The target is a protein from Acidilobus that contains a dinitrogenase iron-molybdenum cofactor biosynthesis domain, and the sequence shown may be just one domain of it.

Target sequence: MRIAIFYGGQDFALQPLSRAEVLGIIDEEQKVVEQYENPAPEMGSQAAIEGLIELGAKAVIVRDDTLSQSEYKALKGQVKFMPTQLGNLYDVLEHLEEVKQGAKDQLEGLEQGESAQQES

The starting design is an 89-residue minibinder: RKRKIRVRVPAESENSLLKDALKAAQELAASLSPDEKNVEATIYVDFGDKVYKSRVTIERYNGPSGFRRLAKVRVALEPEFVEEEEEEQ

A model of the two together, with the target as the first chain:
Amino acid sequence: MRIAIFYGGQDFALQPLSRAEVLGIIDEEQKVVEQYENPAPEMGSQAAIEGLIELGAKAVIVRDDTLSQSEYKALKGQVKFMPTQLGNLYDVLEHLEEVKQGAKDQLEGLEQGESAQQES
Amino acid sequence: RKRKIRVRVPAESENSLLKDALKAAQELAASLSPDEKNVEATIYVDFGDKVYKSRVTIERYNGPSGFRRLAKVRVALEPEFVEEEEEEQ
């Protein structure tokens, strides 16, 4: 499984999709981490969303601040979400099996906020 | 053409081998000239009397959008065990 993760290029701290320097792909089958320049800071979040899907990610690791509601909506149905409170890439990799156990198809907080804030 | 680099770092524990390799790979990538497109590195991680080897490639890569430059750095999640007599000589 290929899993997308967003983090800083110097400290590996997890960062929001819209601002992260690195789009990382954890490839469990090849047992590697691929690190790409995240296009979102210069080109907007849609470029990163399209990019991670084309790179074959089937899941995204997220904290409370990783995705905006619009970013979540664009990813919902295309990837699973793996919530975490861990702060950096190293900690995620050390606890990857626990993080994977939390995989889900939707994020309750973003569903409720999206429904309450969007108008029809 | 392709540049080959060797880096050696200590591990704090057997469970930190990948973490130490990733830190070394990022420090190496940050130290490279922007003009260096294809660099292969071998990162040796020492833990006790064992040496583990992690292979890193740094290459330029155009992303899915076709007009953005993405730098791809591959780091092995599980470093290879290295036998005592050959590291690369």

The site centres on the target strand from Lys31 to Glu37, which pairs with the binder's fourth strand. The binder's first helix meets target Phe12, Tyr90 and Leu93, while a binder loop reaches target Pro39, Met43 and Glu54. All structures and binding effects here are inferred by computation, not observed. Each design is compared with its parent, the best design so far, and every change is to the binder.

Problem: In the first helix, Lys19 lies against target Tyr90, and Leu22 grazes target Phe12, Leu89 and Leu93. What do Lys19Glu and Leu22Lys do?

Solution: The design underperforms badly in silico, and the model cannot place it reliably. A charge beside that hydrophobic patch may be costly, though either change could be responsible.

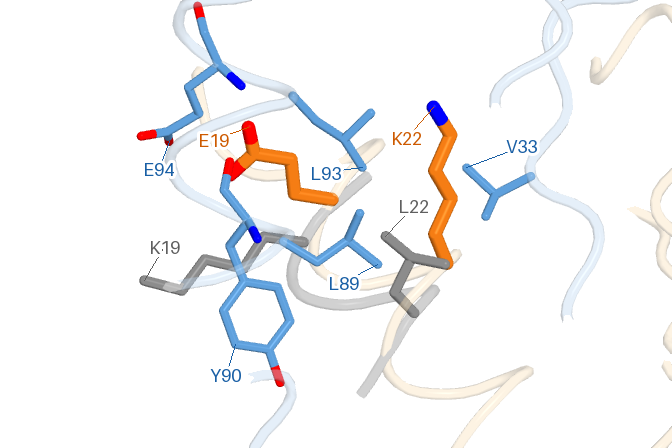
Leu22Lys and Lys19Glu, laid onto the parent's pose near target Leu89, Tyr90 and Leu93, with old side chains gray, new ones orange and target residues blue. In every panel, a dashed line is a polar contact in that particular model; a bond that most other predictions lack is treated as absent in the text.

Problem: Two loop residues change, Pro64Leu and Leu77Tyr. Pro64 touches target Glu54; Leu77 touches target Lys31, Val32, Val33 and Leu93, with a backbone hydrogen bond to Lys31. How does the design fare?

Solution: The modelled interaction gets stronger, making this the parent. Leu64 adds target Gly51 and Leu55, while Tyr77 keeps the old contacts and adds target Ile26. Both larger side chains probably bury more hydrophobic surface.

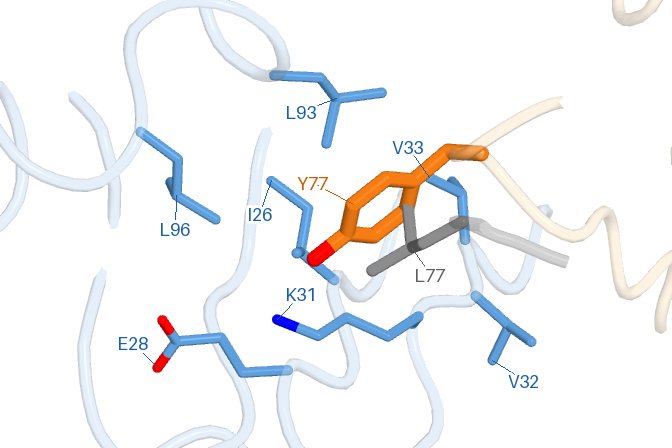
Leu77Tyr among target Ile26, Lys31, Val32, Val33 and Leu93.

Problem: Helix residue Leu18 rests on target Tyr90 and Leu93, and third-strand Tyr61 on target Tyr36. What follows from Leu18Tyr and Tyr61Ile?

Solution: The pair is predicted to impair binding severely, leaving no dependable pose. Tyr18 may crowd its site, or Ile61 may be too short to replace the ring.

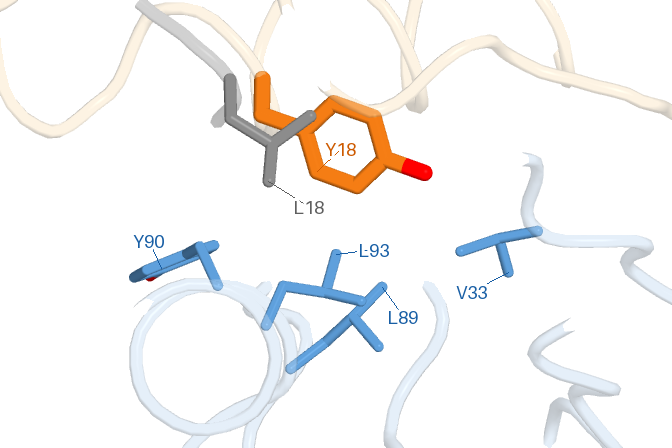
Leu18Tyr near target Leu89, Tyr90 and Leu93.

Problem: Strand residue Arg74 hydrogen-bonds to target Gln30 and forms a salt bridge with target Glu34; Tyr77 covers the patch around target Ile26. What about Arg74Asp with Tyr77Asp?

Solution: By the model, binding is far less likely, and the pose is uncertain. Aspartate at 74 plausibly repels target Glu34, and at 77 offers little hydrophobic surface.

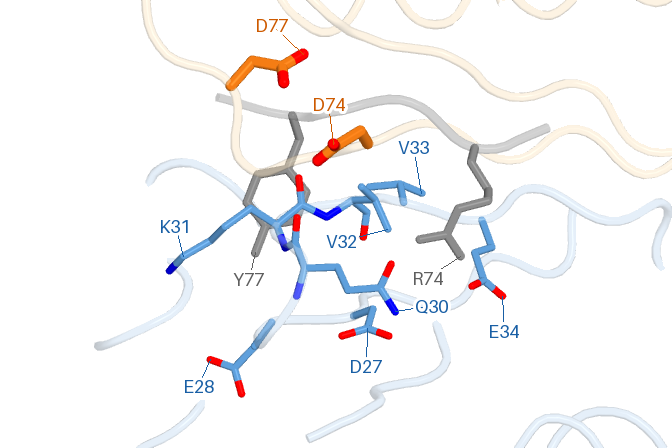
Tyr77Asp and Arg74Asp, laid onto the parent's pose near target Gln30, Lys31 and Glu34.

Problem: Leu22 now contacts target Phe12 and Leu89, and Arg74 still engages target Gln30 and Glu34. How do Leu22Ile and Arg74Tyr compare?

Solution: They are predicted to be harmful. Ile22 keeps both contacts. Tyr74 lies against target Val32 and Glu34 without arginine's hydrogen bond or salt bridge, and binder Lys72 also loses its bridge to Glu34. These polar losses may explain the decline.

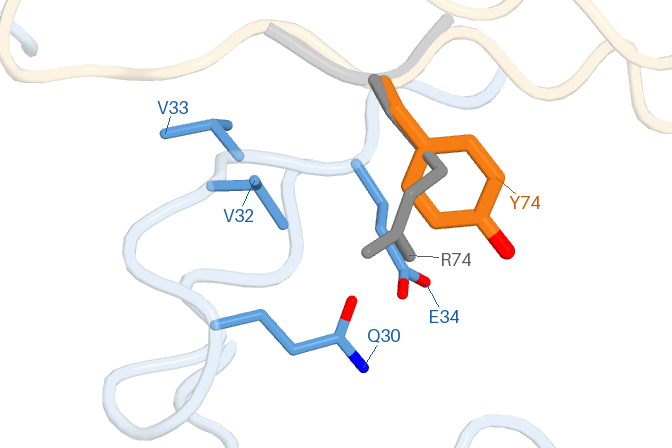
Arg74Tyr beside target Gln30, Val32 and Glu34.

Problem: On the pairing strand, Leu70 brushes target Glu37, and Val73 bonds backbone to backbone with target Gln35. What comes of Leu70Thr and Val73Ile?

Solution: This design outperforms its parent in silico and replaces it. Thr70 hydrogen-bonds to target Glu37, and Ile73 keeps the backbone bond. A hydroxyl probably suits that acidic neighbour, and both new residues favor strands, but their contributions cannot be separated.

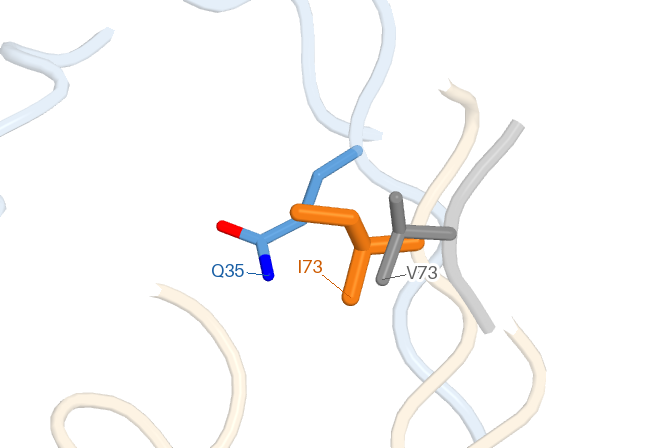
Val73Ile opposite target Gln35.

Problem: In the binder's loops, Pro34 has no lasting target contact, while Phe67 leans on target Pro39 and Met43. What is the effect of Pro34Glu and Phe67Gly?

Solution: They are predicted to improve binding and are carried forward. Binder Glu34 still has no steady partner, Gly67 only skims target Met43, and binder Ser65 gains contact with target Ala47. Glycine may let the loop settle differently.

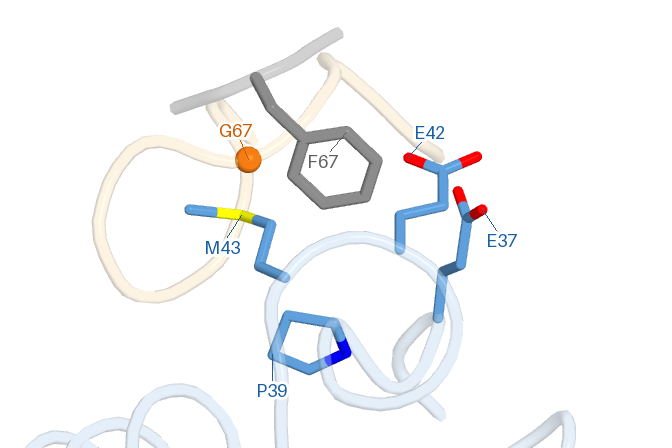
Phe67Gly near target Pro39 and Met43.

Problem: Ile73 pairs with target Gln35, while Arg74 bonds to target Gln30 and touches target Val32 and Glu34. What happens with Ile73Leu and Arg74Leu?

Solution: The modelled interaction gets much weaker. Leu73 retains the backbone bond, but Leu74 touches only target Glu34. Losing the Gln30 hydrogen bond, as with tyrosine, is a plausible cause.

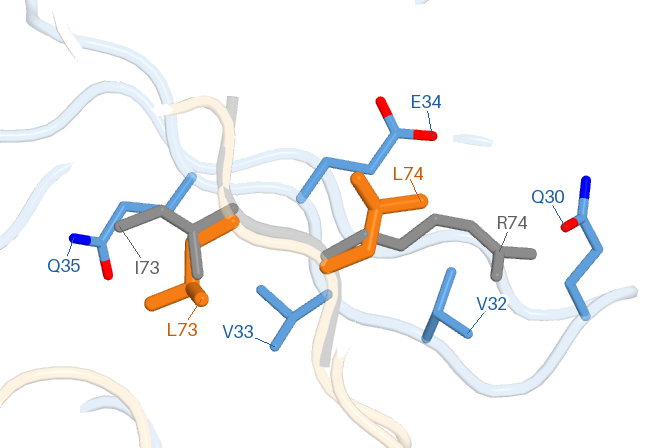
Arg74Leu and Ile73Leu along target Gln30, Val32, Glu34 and Gln35.

Problem: Helix residue Lys23 contacts target Phe12, and strand residue Ala71 grazes target Gln35 and Tyr36. What do Lys23Gln and Ala71Asp bring?

Solution: The pair is predicted to be helpful, giving a new parent. Gln23 stays on target Phe12, Asp71 makes only glancing contacts, and binder Thr70 gains a hydrogen bond to the backbone of target Glu37. Any benefit may therefore be indirect.

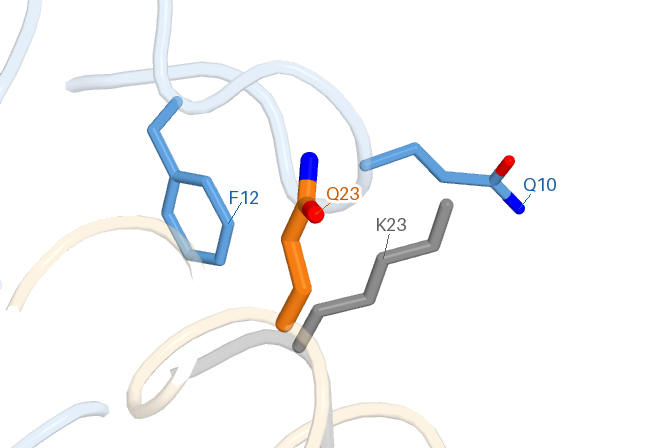
Lys23Gln near target Gln10 and Phe12.

Problem: Loop residue Asn15 just reaches target Glu94, and strand residue Ala76 brushes target Lys31 and Val32. How do Asn15Ala and Ala76Pro fare?

Solution: The design underperforms in silico. Ala15 has no steady contact, and Pro76 brushes the same residues as before. Proline lacks a backbone NH and may strain the strand.

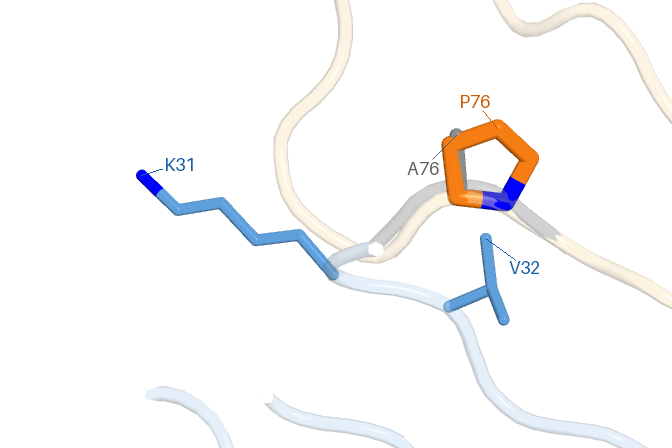
Ala76Pro beside target Lys31 and Val32.

Problem: Asp71 lightly touches target Gln35, Tyr36 and Glu37, and Ala76 target Lys31 and Val32. What if Asp71Ile accompanies Ala76Pro?

Solution: The model finds binding much less likely. Both positions keep their faint contacts, while binder Leu64 trades target Pro39 for Gly51. The contacts do not explain so large a drop.

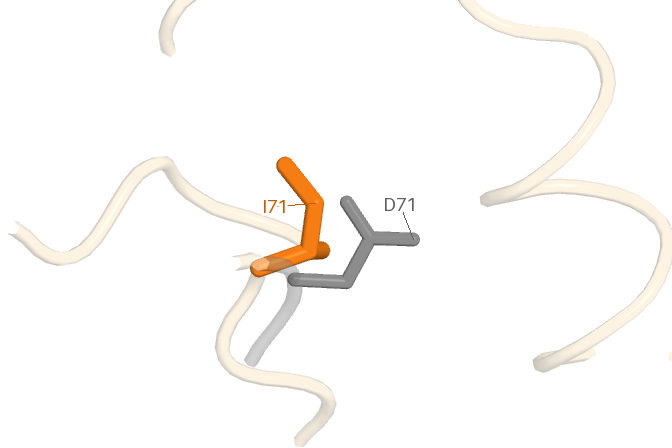
Asp71Ile, with no target residue close enough to be drawn.

Problem: Val75 pairs through its backbone with target Val33, next to Ala76 and its light contacts. What results from Val75Ile with Ala76Pro?

Solution: The predicted interaction weakens. Ile75 keeps the pairing, but binder Glu78 leaves target Lys31. Proline may be disturbing the strand's end, though it is never tested alone.

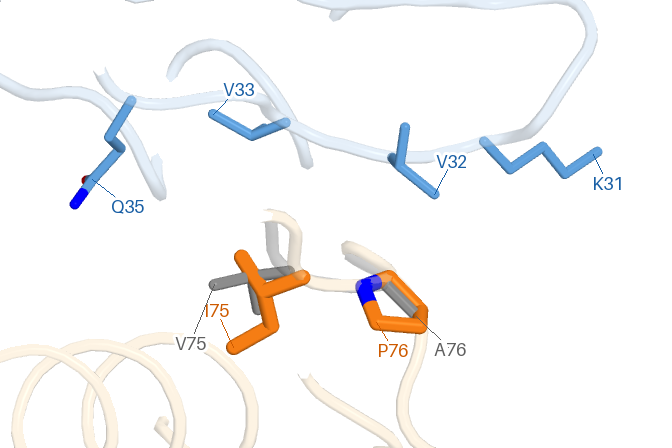
Val75Ile and Ala76Pro opposite target Lys31, Val32 and Val33.

Problem: Lys19 sits on target Tyr90, and Val75 pairs with target Val33. What about Lys19Arg with Val75Ile?

Solution: These are predicted to impair binding. Arg19 adds target Phe12, the pairing holds and salt bridges appear elsewhere, but binder Leu22 loses target Leu89. The bulkier residues may displace the helix.

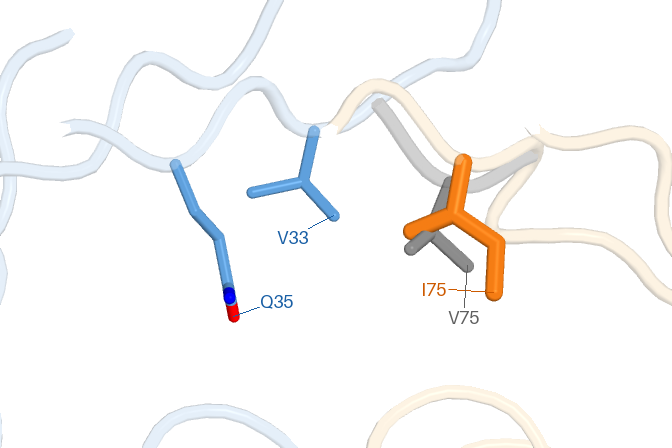
Val75Ile near target Val33 and Gln35.

Problem: Helix residue Ala24 has no regular target contact, unlike Val75 with its bond to target Val33. How does Ala24Leu combine with Val75Ile?

Solution: In silico, the design underperforms by a wide margin. Leu24 finds no steady partner and Ile75 stays paired, while binder Thr70 loses its bond to the target Glu37 backbone. Extra bulk may upset the binder's own packing.

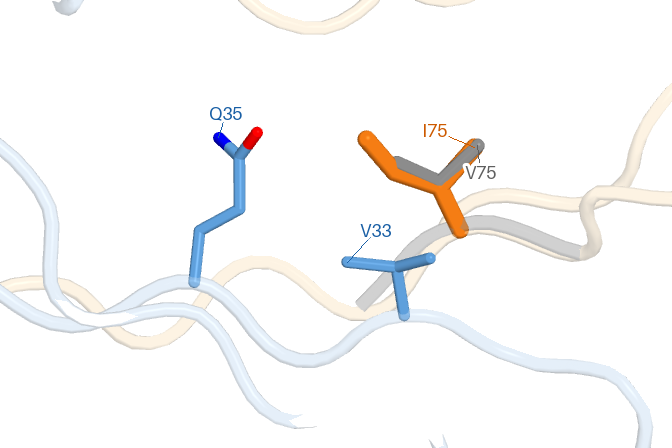
Val75Ile facing target Val33 and Gln35.

Problem: Ile73 pairs with target Gln35, and Tyr77 contacts target Ile26, Lys31, Val32 and Leu93. What happens when Ile73Val and Tyr77Leu restore the starting residues?

Solution: Binding becomes less likely, by the model. Both backbone bonds survive, but Leu77 touches target Val33 in place of Ile26. Tyrosine's longer reach probably matters, although position 73 may also contribute.

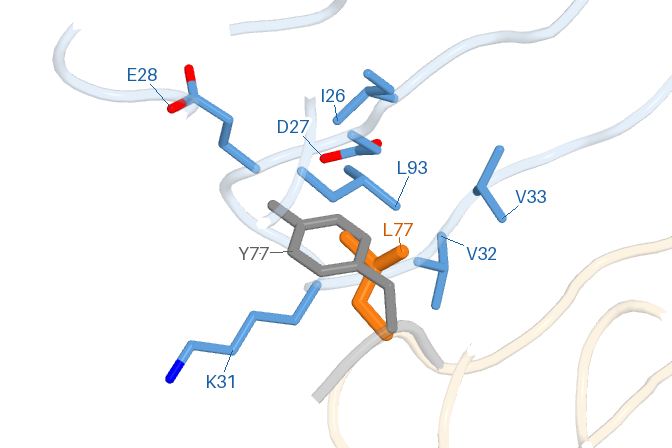
Tyr77Leu among target Ile26, Lys31, Val33 and Leu93.

Problem: Lys19 touches target Tyr90, and Leu64 nestles against target Tyr36, Pro39 and Leu55. What do Lys19Arg and Leu64Asn do?

Solution: The changes are predicted to be harmful. Arg19 keeps target Tyr90, but Asn64 only grazes target Pro39, and binder Ser65 and Thr70 lose their hydrogen bonds to the target backbone. A polar amide likely anchors this loop poorly.

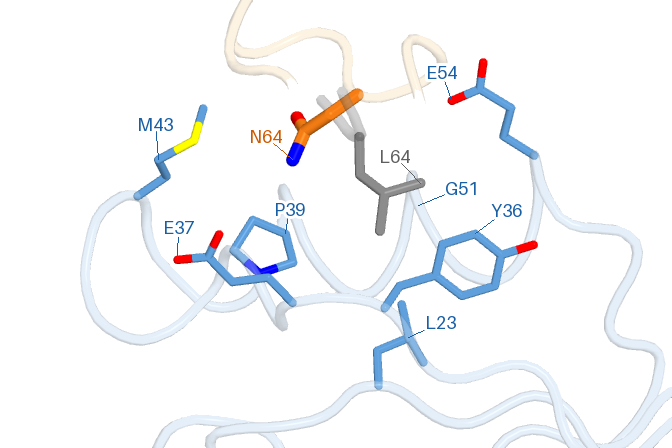
Leu64Asn near target Tyr36, Pro39 and Met43.

The best design carries Lys23Gln, Pro34Glu, Pro64Leu, Phe67Gly, Leu70Thr, Ala71Asp, Val73Ile and Leu77Tyr. It far outperforms the start in silico, and its interface is predicted with confidence.

Final sequence: RKRKIRVRVPAESENSLLKDALQAAQELAASLSEDEKNVEATIYVDFGDKVYKSRVTIERYNGLSGGRRTDKIRVAYEPEFVEEEEEEQ

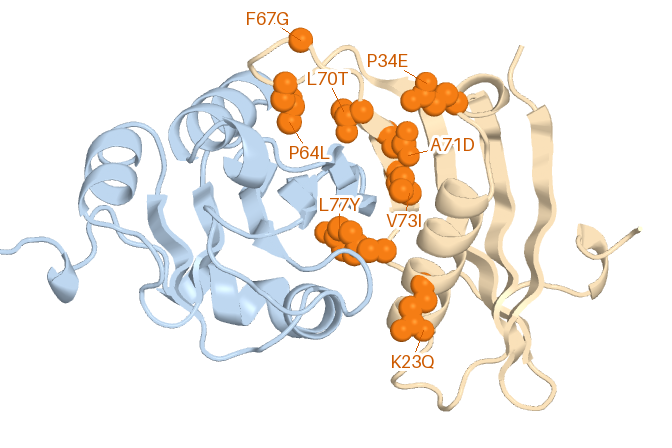
The final complex, with the target pale blue, the binder pale orange and side chains that differ from the start as orange spheres.

Since changes always come in pairs, preferences at single positions remain inferences. The predictions favor a binder strand whose backbone at Ile73, Val75 and Tyr77 pairs with target Gln35, Val33 and Lys31. Along it, they favor a small hydroxyl side chain at 70 for target Glu37 and arginine at 74 for target Gln30. Hydrophobic anchors flank this strand: binder Tyr77 reaches target Ile26 and Leu93, while binder Tyr61 and Leu64 cover target Tyr36 and Leu55. On the helix, binder Leu18 and Leu22 meet target Phe12, Leu89, Tyr90 and Leu93, with Lys19 and Gln23 alongside.

The predictions argue against putting charged or small polar residues at the hydrophobic anchors, replacing Arg74 or Lys19, and introducing proline at 76 or isoleucine at 75.